Scientist: The target is a carrier domain-containing protein from Kitasatospora.

Target sequence: MSTVLEQPLLRGVAAEVAALLAERGERDGGFEPSSRFHDDLGFDSVMLMQLKYRIETRFPELGELSLADMVDGLTDVATLAGHLAELAEEDR

Starting minibinder: MSAEEELELIYARLVLLYLKLTSKPGKKVSRKFKRRFRRIMRKSEKLLEKFGPKVAFKIVAPEFKEFFKEFDEEFGSSDAEEMFKEIEKELLR

This is the structural model for those sequences.
Amino acid sequence: MSTVLEQPLLRGVAAEVAALLAERGERDGGFEPSSRFHDDLGFDSVMLMQLKYRIETRFPELGELSLADMVDGLTDVATLAGHLAELAEEDR
Amino acid sequence: MSAEEELELIYARLVLLYLKLTSKPGKKVSRKFKRRFRRIMRKSEKLLEKFGPKVAFKIVAPEFKEFFKEFDEEFGSSDAEEMFKEIEKELLR
């Protein structure tokens, strides 16, 4: 039940991650849902903030996110999507 | 860049430090440690609303420093507190 939104969120988060990697010059930066933001994708603090902004813009129903809201999901792409799905269920 | 954006970027750096430290193989990070890090971040967010970013960070910086020091002691590392101090220096310039 709480995972109903996870697939659209995973696709959207992955799209925004791909966009940020492309801006860094990694046009076909292949990654998996299990790819870790720090260890595998090399995110820095600017990219993390840009991802937050992009997620807020793509999914306005989540409202403004704080890093405290996100931190438990920031291990990898799939975990973030699942965590955001849980947050969306709480706001309904 | 607004003051709120500057503070949020610094918290992003702290989050990345936290992720780097907690993702290492063989480390078992308790729920208590995870909750404590999140609690310090939320405290800072509340203080930002009241006092602005410089004062908010001055109040919470000792709590972050203690958190990373305890992390080093718990897991036998030597670099978490040092890496936090580098972030702190950049803030207090």

None of these binders has been made or tested, so all structures and binding outcomes are predictions.

The first step puts glutamate in place of Ser23 in binder helix 1 and glutamate in place of Met83 in helix 4. What happens?

Colleague: The pair is predicted to improve binding and becomes the running best. Ser23 hydrogen-bonds to target Asp39; Glu23 bonds to that residue's backbone and rests against target Arg36, whose positive charge may offset repulsion from Asp39. Position 83 has no lasting target contact, but the replacements are not separated.

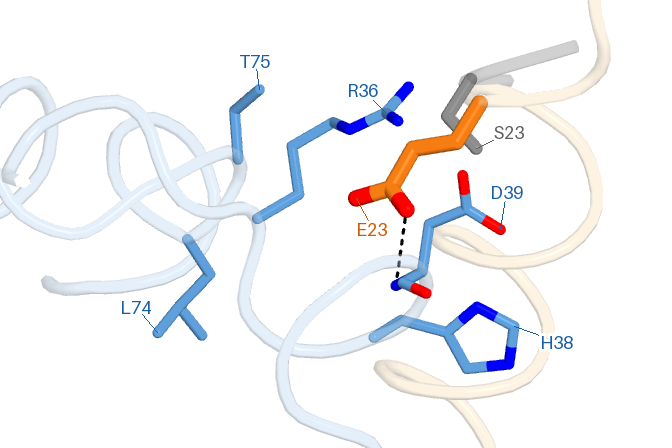
Glutamate in place of Ser23 near target Arg36 and Asp39, with the old side chain gray, the new orange and target residues blue. Only one of the repeated predictions is pictured each time, with dashes for its possible hydrogen bonds; some don't hold up in repeat predictions, and the text doesn't count them.

Scientist: What about leucine in place of Glu23, with alanine in place of Arg38 in binder helix 2?

Colleague: That ranks worse. Leu23 reaches target Thr75 but loses the Asp39 backbone bond. Alanine gives up Arg38's salt bridge to target Asp72 and most of its packing, and binder Arg42 loses its bridge to target Asp69.

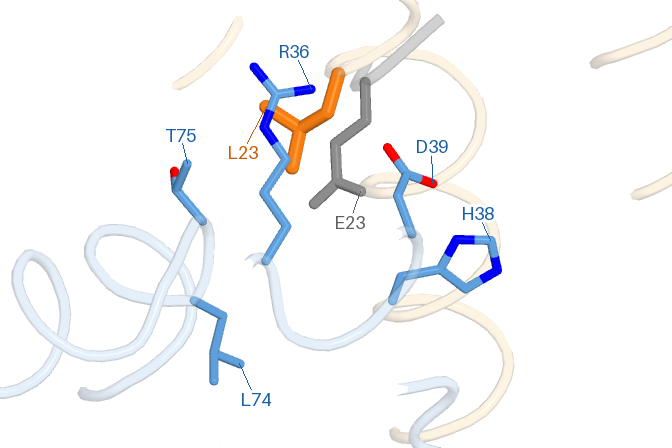
Leucine in place of Glu23, near target Arg36, Asp39 and Thr75.

Scientist: And lysine in place of Leu16 in binder helix 1, with serine in place of Glu23?

Colleague: The calculation disfavors it. Leu16 lies against target Phe43, Asp44, Ser45 and Leu48, whereas lysine meets only His38 and Asp44. A charge may suit this partly nonpolar patch poorly, though Ser23 also lacks the bond to the target's Asp39 backbone.

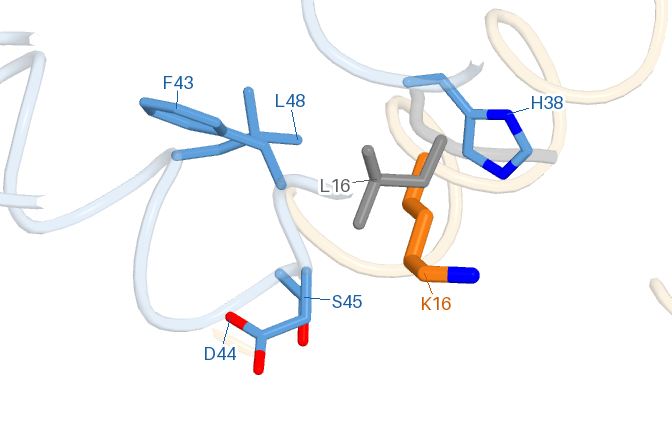
Lysine in place of Leu16, near target His38, Phe43, Asp44 and Leu48.

Scientist: Suppose the binder has tyrosine in place of Leu19 in helix 1 and leucine in place of Arg38?

Colleague: It is expected to be a far weaker binder. Tyr19 gains a hydrogen bond to the backbone of target Val71, but binder Val15 and Tyr18 lose contacts, perhaps because the ring crowds the interface. Leu38 also cannot form the salt bridge to target Asp72.

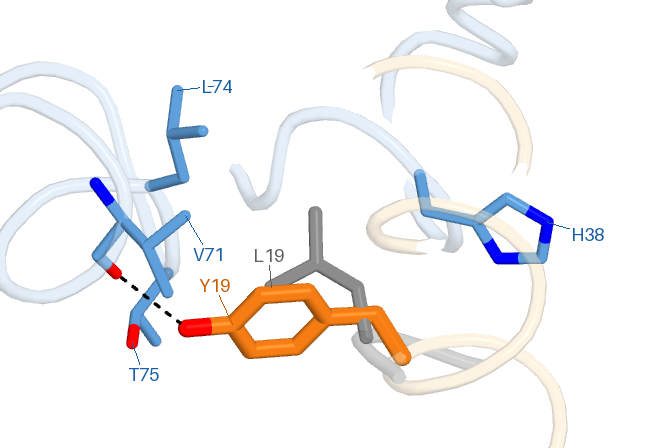
Tyrosine in place of Leu19, near target Val71 and Leu74.

Scientist: How about alanine in place of Leu7 and isoleucine in place of Leu19, both in binder helix 1?

Colleague: It ranks about the same, so the running best stays. Position 7 has no stable target contact. Isoleucine loses target His38 but keeps Leu74, suggesting that a similarly sized aliphatic group is tolerated.

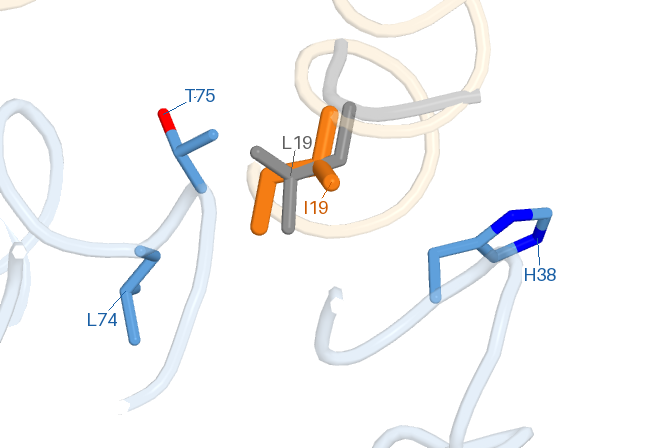
Isoleucine in place of Leu19, near target His38 and Leu74.

Scientist: In the same helix, valine in place of Glu8 and glutamine in place of Leu9?

Colleague: This design is predicted to bind more weakly. Position 8 still touches target Met49. Gln9 trades packing against target Ser45 and Val46 for a hydrogen bond to Ser45, which may not repay the lost nonpolar contact.

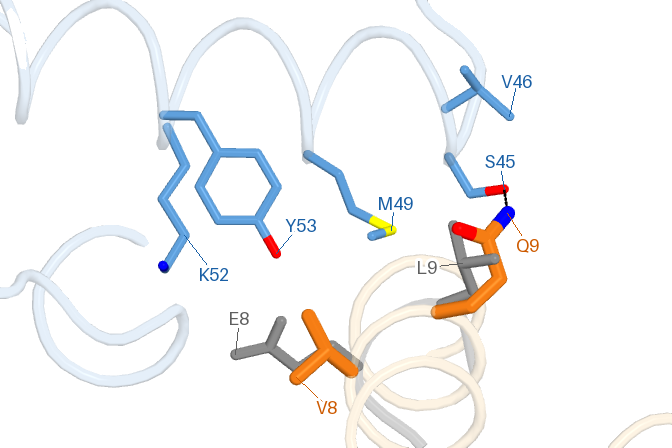
Valine in place of Glu8 and glutamine in place of Leu9, near target Ser45, Val46 and Met49.

Scientist: What of isoleucine in place of Glu23, with phenylalanine in place of Arg42 in binder helix 2?

Colleague: Together they are predicted to impair binding. Ile23 touches target Thr75 instead of Arg36 and Asp39. Phe42 only grazes target Ala68 and cannot pair with Asp69. Both sites plausibly prefer charged partners.

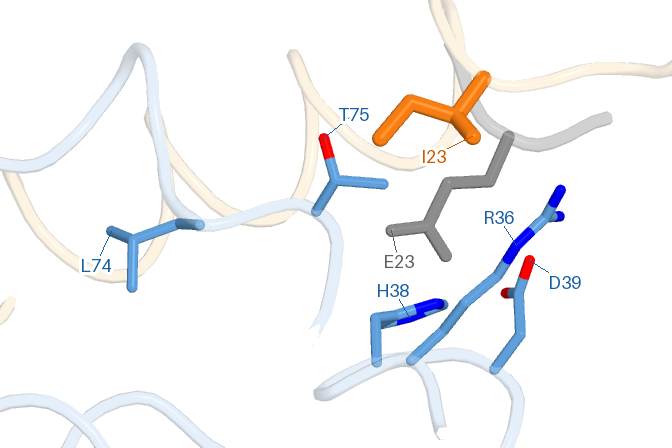
Isoleucine in place of Glu23, near target Arg36, Asp39 and Thr75.

Scientist: And isoleucine in place of Phe37 with tryptophan in place of Arg38, along binder helix 2?

Colleague: This step ranks worse. Both original residues cover target Val71, and neither replacement does. Tryptophan keeps contact with target Ala68 but offers no charge for Asp72.

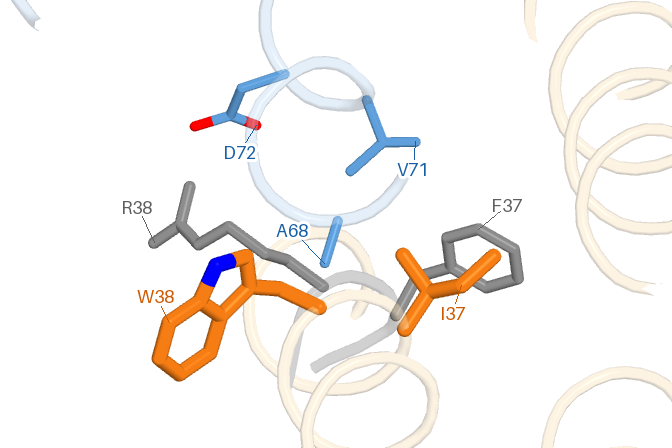
Tryptophan in place of Arg38 and isoleucine in place of Phe37, near target Ala68, Val71 and Asp72.

Scientist: What follows from aspartate in place of Glu8, with isoleucine in place of Glu45 in binder helix 2?

Colleague: A weaker binder is expected. Asp8 gains a salt bridge to target Lys52, but Ile45 loses hydrogen bonds to target Ser66 and the Ala68 backbone. That loss may outweigh the new charge pair.

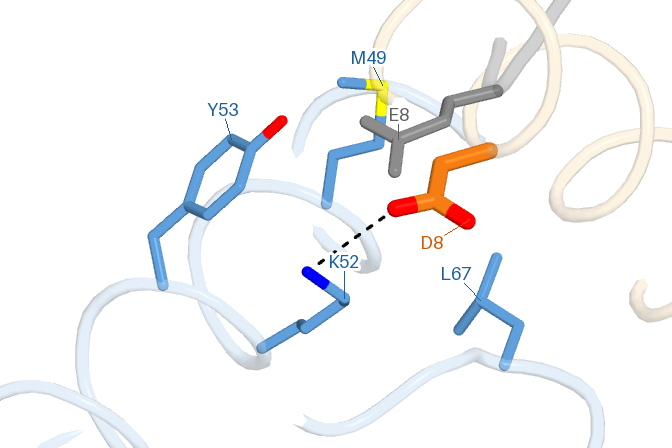
Aspartate in place of Glu8, near target Met49 and Lys52.

Scientist: Then threonine in place of the binder's Glu8 and lysine in place of Glu23?

Colleague: They are disfavored by the calculation. Thr8 still meets target Met49, but Lys23 finds no lasting partner, possibly because target Arg36 repels it. Binder Val15 and Lys20 also lose contact with target Leu48 and His38, respectively.

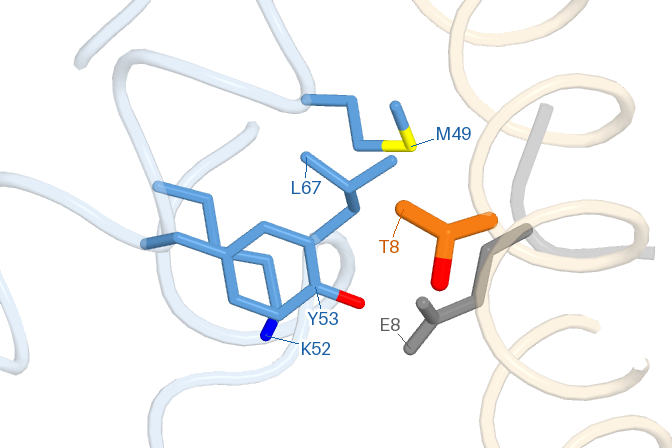
Threonine in place of Glu8, near target Met49 and Lys52.

Scientist: How about methionine in place of Leu16, with arginine in place of Lys24 in the binder loop after helix 1?

Colleague: This is predicted to bind more tightly and becomes the running best. Met16 keeps leucine's partners and adds target His38, which binder Glu23 now also engages. The longer, flexible side chain may fit this patch better. Position 24 makes no persistent target contact, though its contribution cannot be excluded.

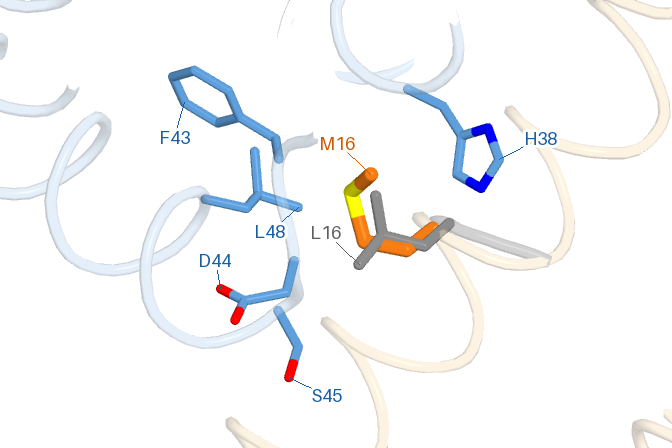
Methionine in place of Leu16, near target His38, Phe43, Asp44, Ser45 and Leu48.

Scientist: And glutamine in place of Glu8, with leucine in place of Met41 in binder helix 2?

Colleague: The calculation favors the pair, and both carry forward. Glu8, which by now hydrogen-bonds to target Tyr53, gives way to a glutamine that merely brushes target Met49 and Leu67. Leu41 sits against target Leu67 and Ala68, as methionine does. These contacts do not explain the gain.

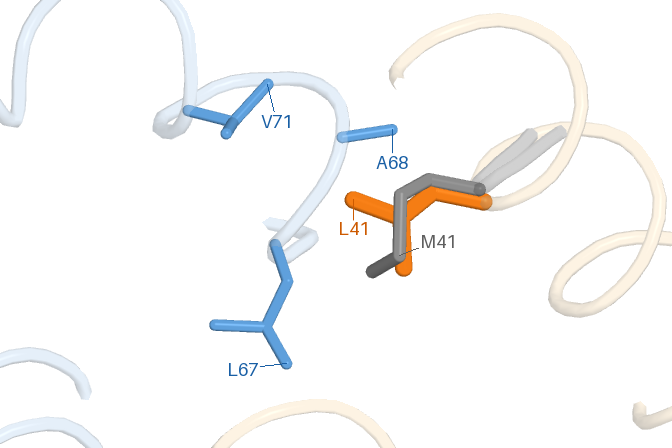
Leucine in place of Met41, near target Leu67, Ala68 and Val71.

Scientist: Suppose the binder takes serine in place of Met16 and methionine in place of Arg42?

Colleague: That ranks far worse. Serine hardly reaches the patch that Met16 covers, including target His38, Phe43 and Leu48. Met42 keeps target Ala68 but loses the Asp69 salt bridge. Lost packing and lost charge pairing probably both matter.

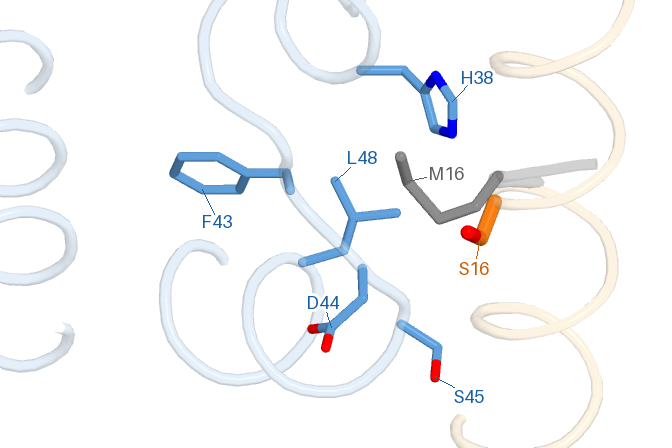
Serine in place of Met16, near target His38, Phe43 and Leu48.

Scientist: What about phenylalanine in place of the binder's Leu19 and lysine in place of Arg38?

Colleague: They are predicted to impair binding. Lysine preserves the bridge to target Asp72, and Phe19 touches target Val71 as well as Leu74. However, binder Val15 and Tyr18 lose their hold on Val71. As with tyrosine, a ring at 19 may displace its neighbors.

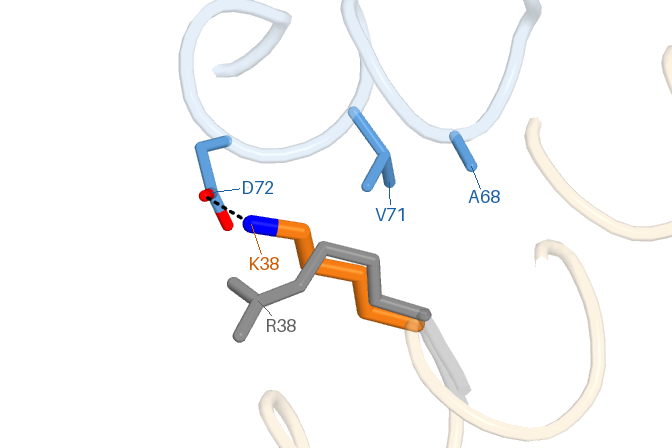
Lysine in place of Arg38, near target Val71 and Asp72.

Scientist: And leucine in place of Tyr11 in binder helix 1, with serine in place of Ala56 in helix 3?

Colleague: This ranks better and becomes the running best. Either residue at 11 only skims target Leu67, and position 56 has no regular target partner. Binder Gln8 settles against target Met49 while binder Leu9 and Val15 lose contacts, so the cause is unclear.

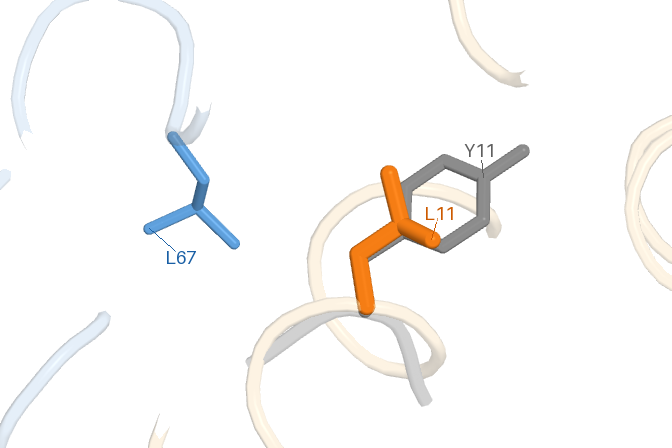
Leucine in place of Tyr11, near target Leu67.

Scientist: What of valine in place of Ile40 in binder helix 2 and phenylalanine in place of Ile87 in helix 4?

Colleague: The design is predicted to bind more weakly. Neither position consistently touches the target before or after, and binder Val15 even regains target Val71. The contacts give no explanation; altered packing within the binder is one possibility.

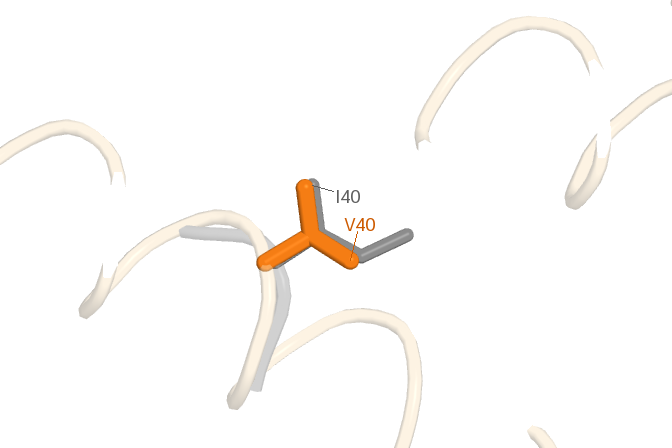
Valine in place of Ile40, with no target residue close enough to draw.

Scientist: And glutamine in place of Arg13 with isoleucine in place of Leu19, in binder helix 1?

Colleague: The pair is disfavored by the calculation. The positions keep their respective contacts with target Ser45 and Leu74, though binder Glu23 loses a backbone hydrogen bond to target Arg36. Isoleucine's earlier appearance in a neutral step casts suspicion on Gln13, but the surrounding design differs.

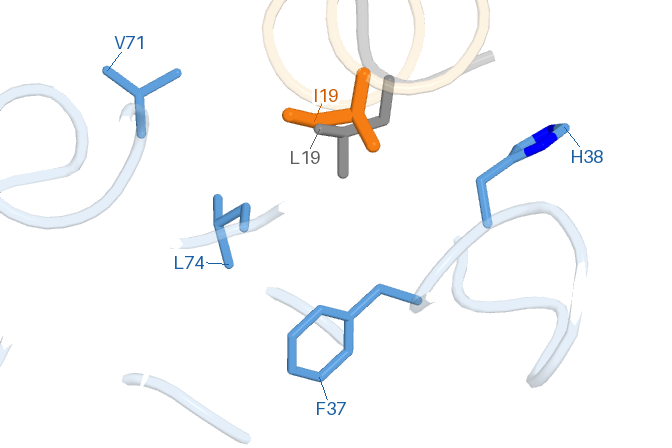
Isoleucine in place of Leu19, near target His38, Val71 and Leu74.

Scientist: Which design is best overall?

Colleague: The one carrying Gln8, Leu11, Met16, Glu23, Arg24, Leu41, Ser56 and Glu83. It ranks far better than the start, and its interface is predicted with confidence.

Final sequence: MSAEEELQLILARLVMLYLKLTERPGKKVSRKFKRRFRRILRKSEKLLEKFGPKVSFKIVAPEFKEFFKEFDEEFGSSDAEEEFKEIEKELLR

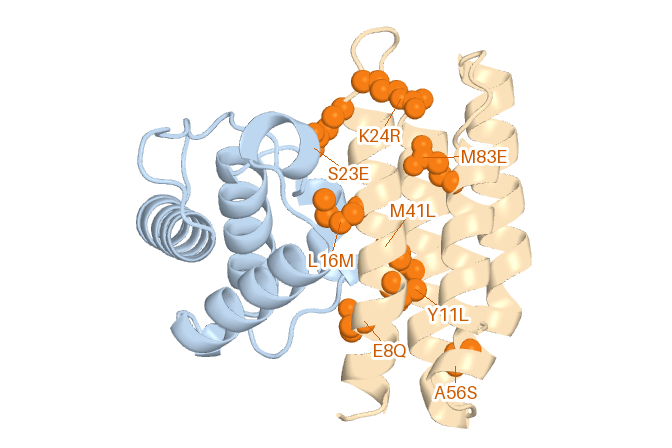
The final complex, with the target pale blue, the binder pale orange and side chains that differ from the start as orange spheres.

Scientist: So what does this target want from a binder?

Colleague: The predictions favor two helices presenting nonpolar side chains flanked by charges, although paired replacements leave individual contributions uncertain. On binder helix 1, that means methionine at 16 against target His38, Phe43 and Leu48, a leucine-sized aliphatic group at 19 against target Leu74, and glutamate at 23 beside target Arg36.

On binder helix 2, they favor Phe37 and Leu41 over target Val71, arginines at 38 and 42 for target Asp72 and Asp69, and Glu45 hydrogen-bonding to target Ser66 and the Ala68 backbone.

They argue against small or charged residues at binder position 16, aromatic rings at 19, nonpolar or positive residues at 23, and nonpolar replacements at 38, 42 or 45.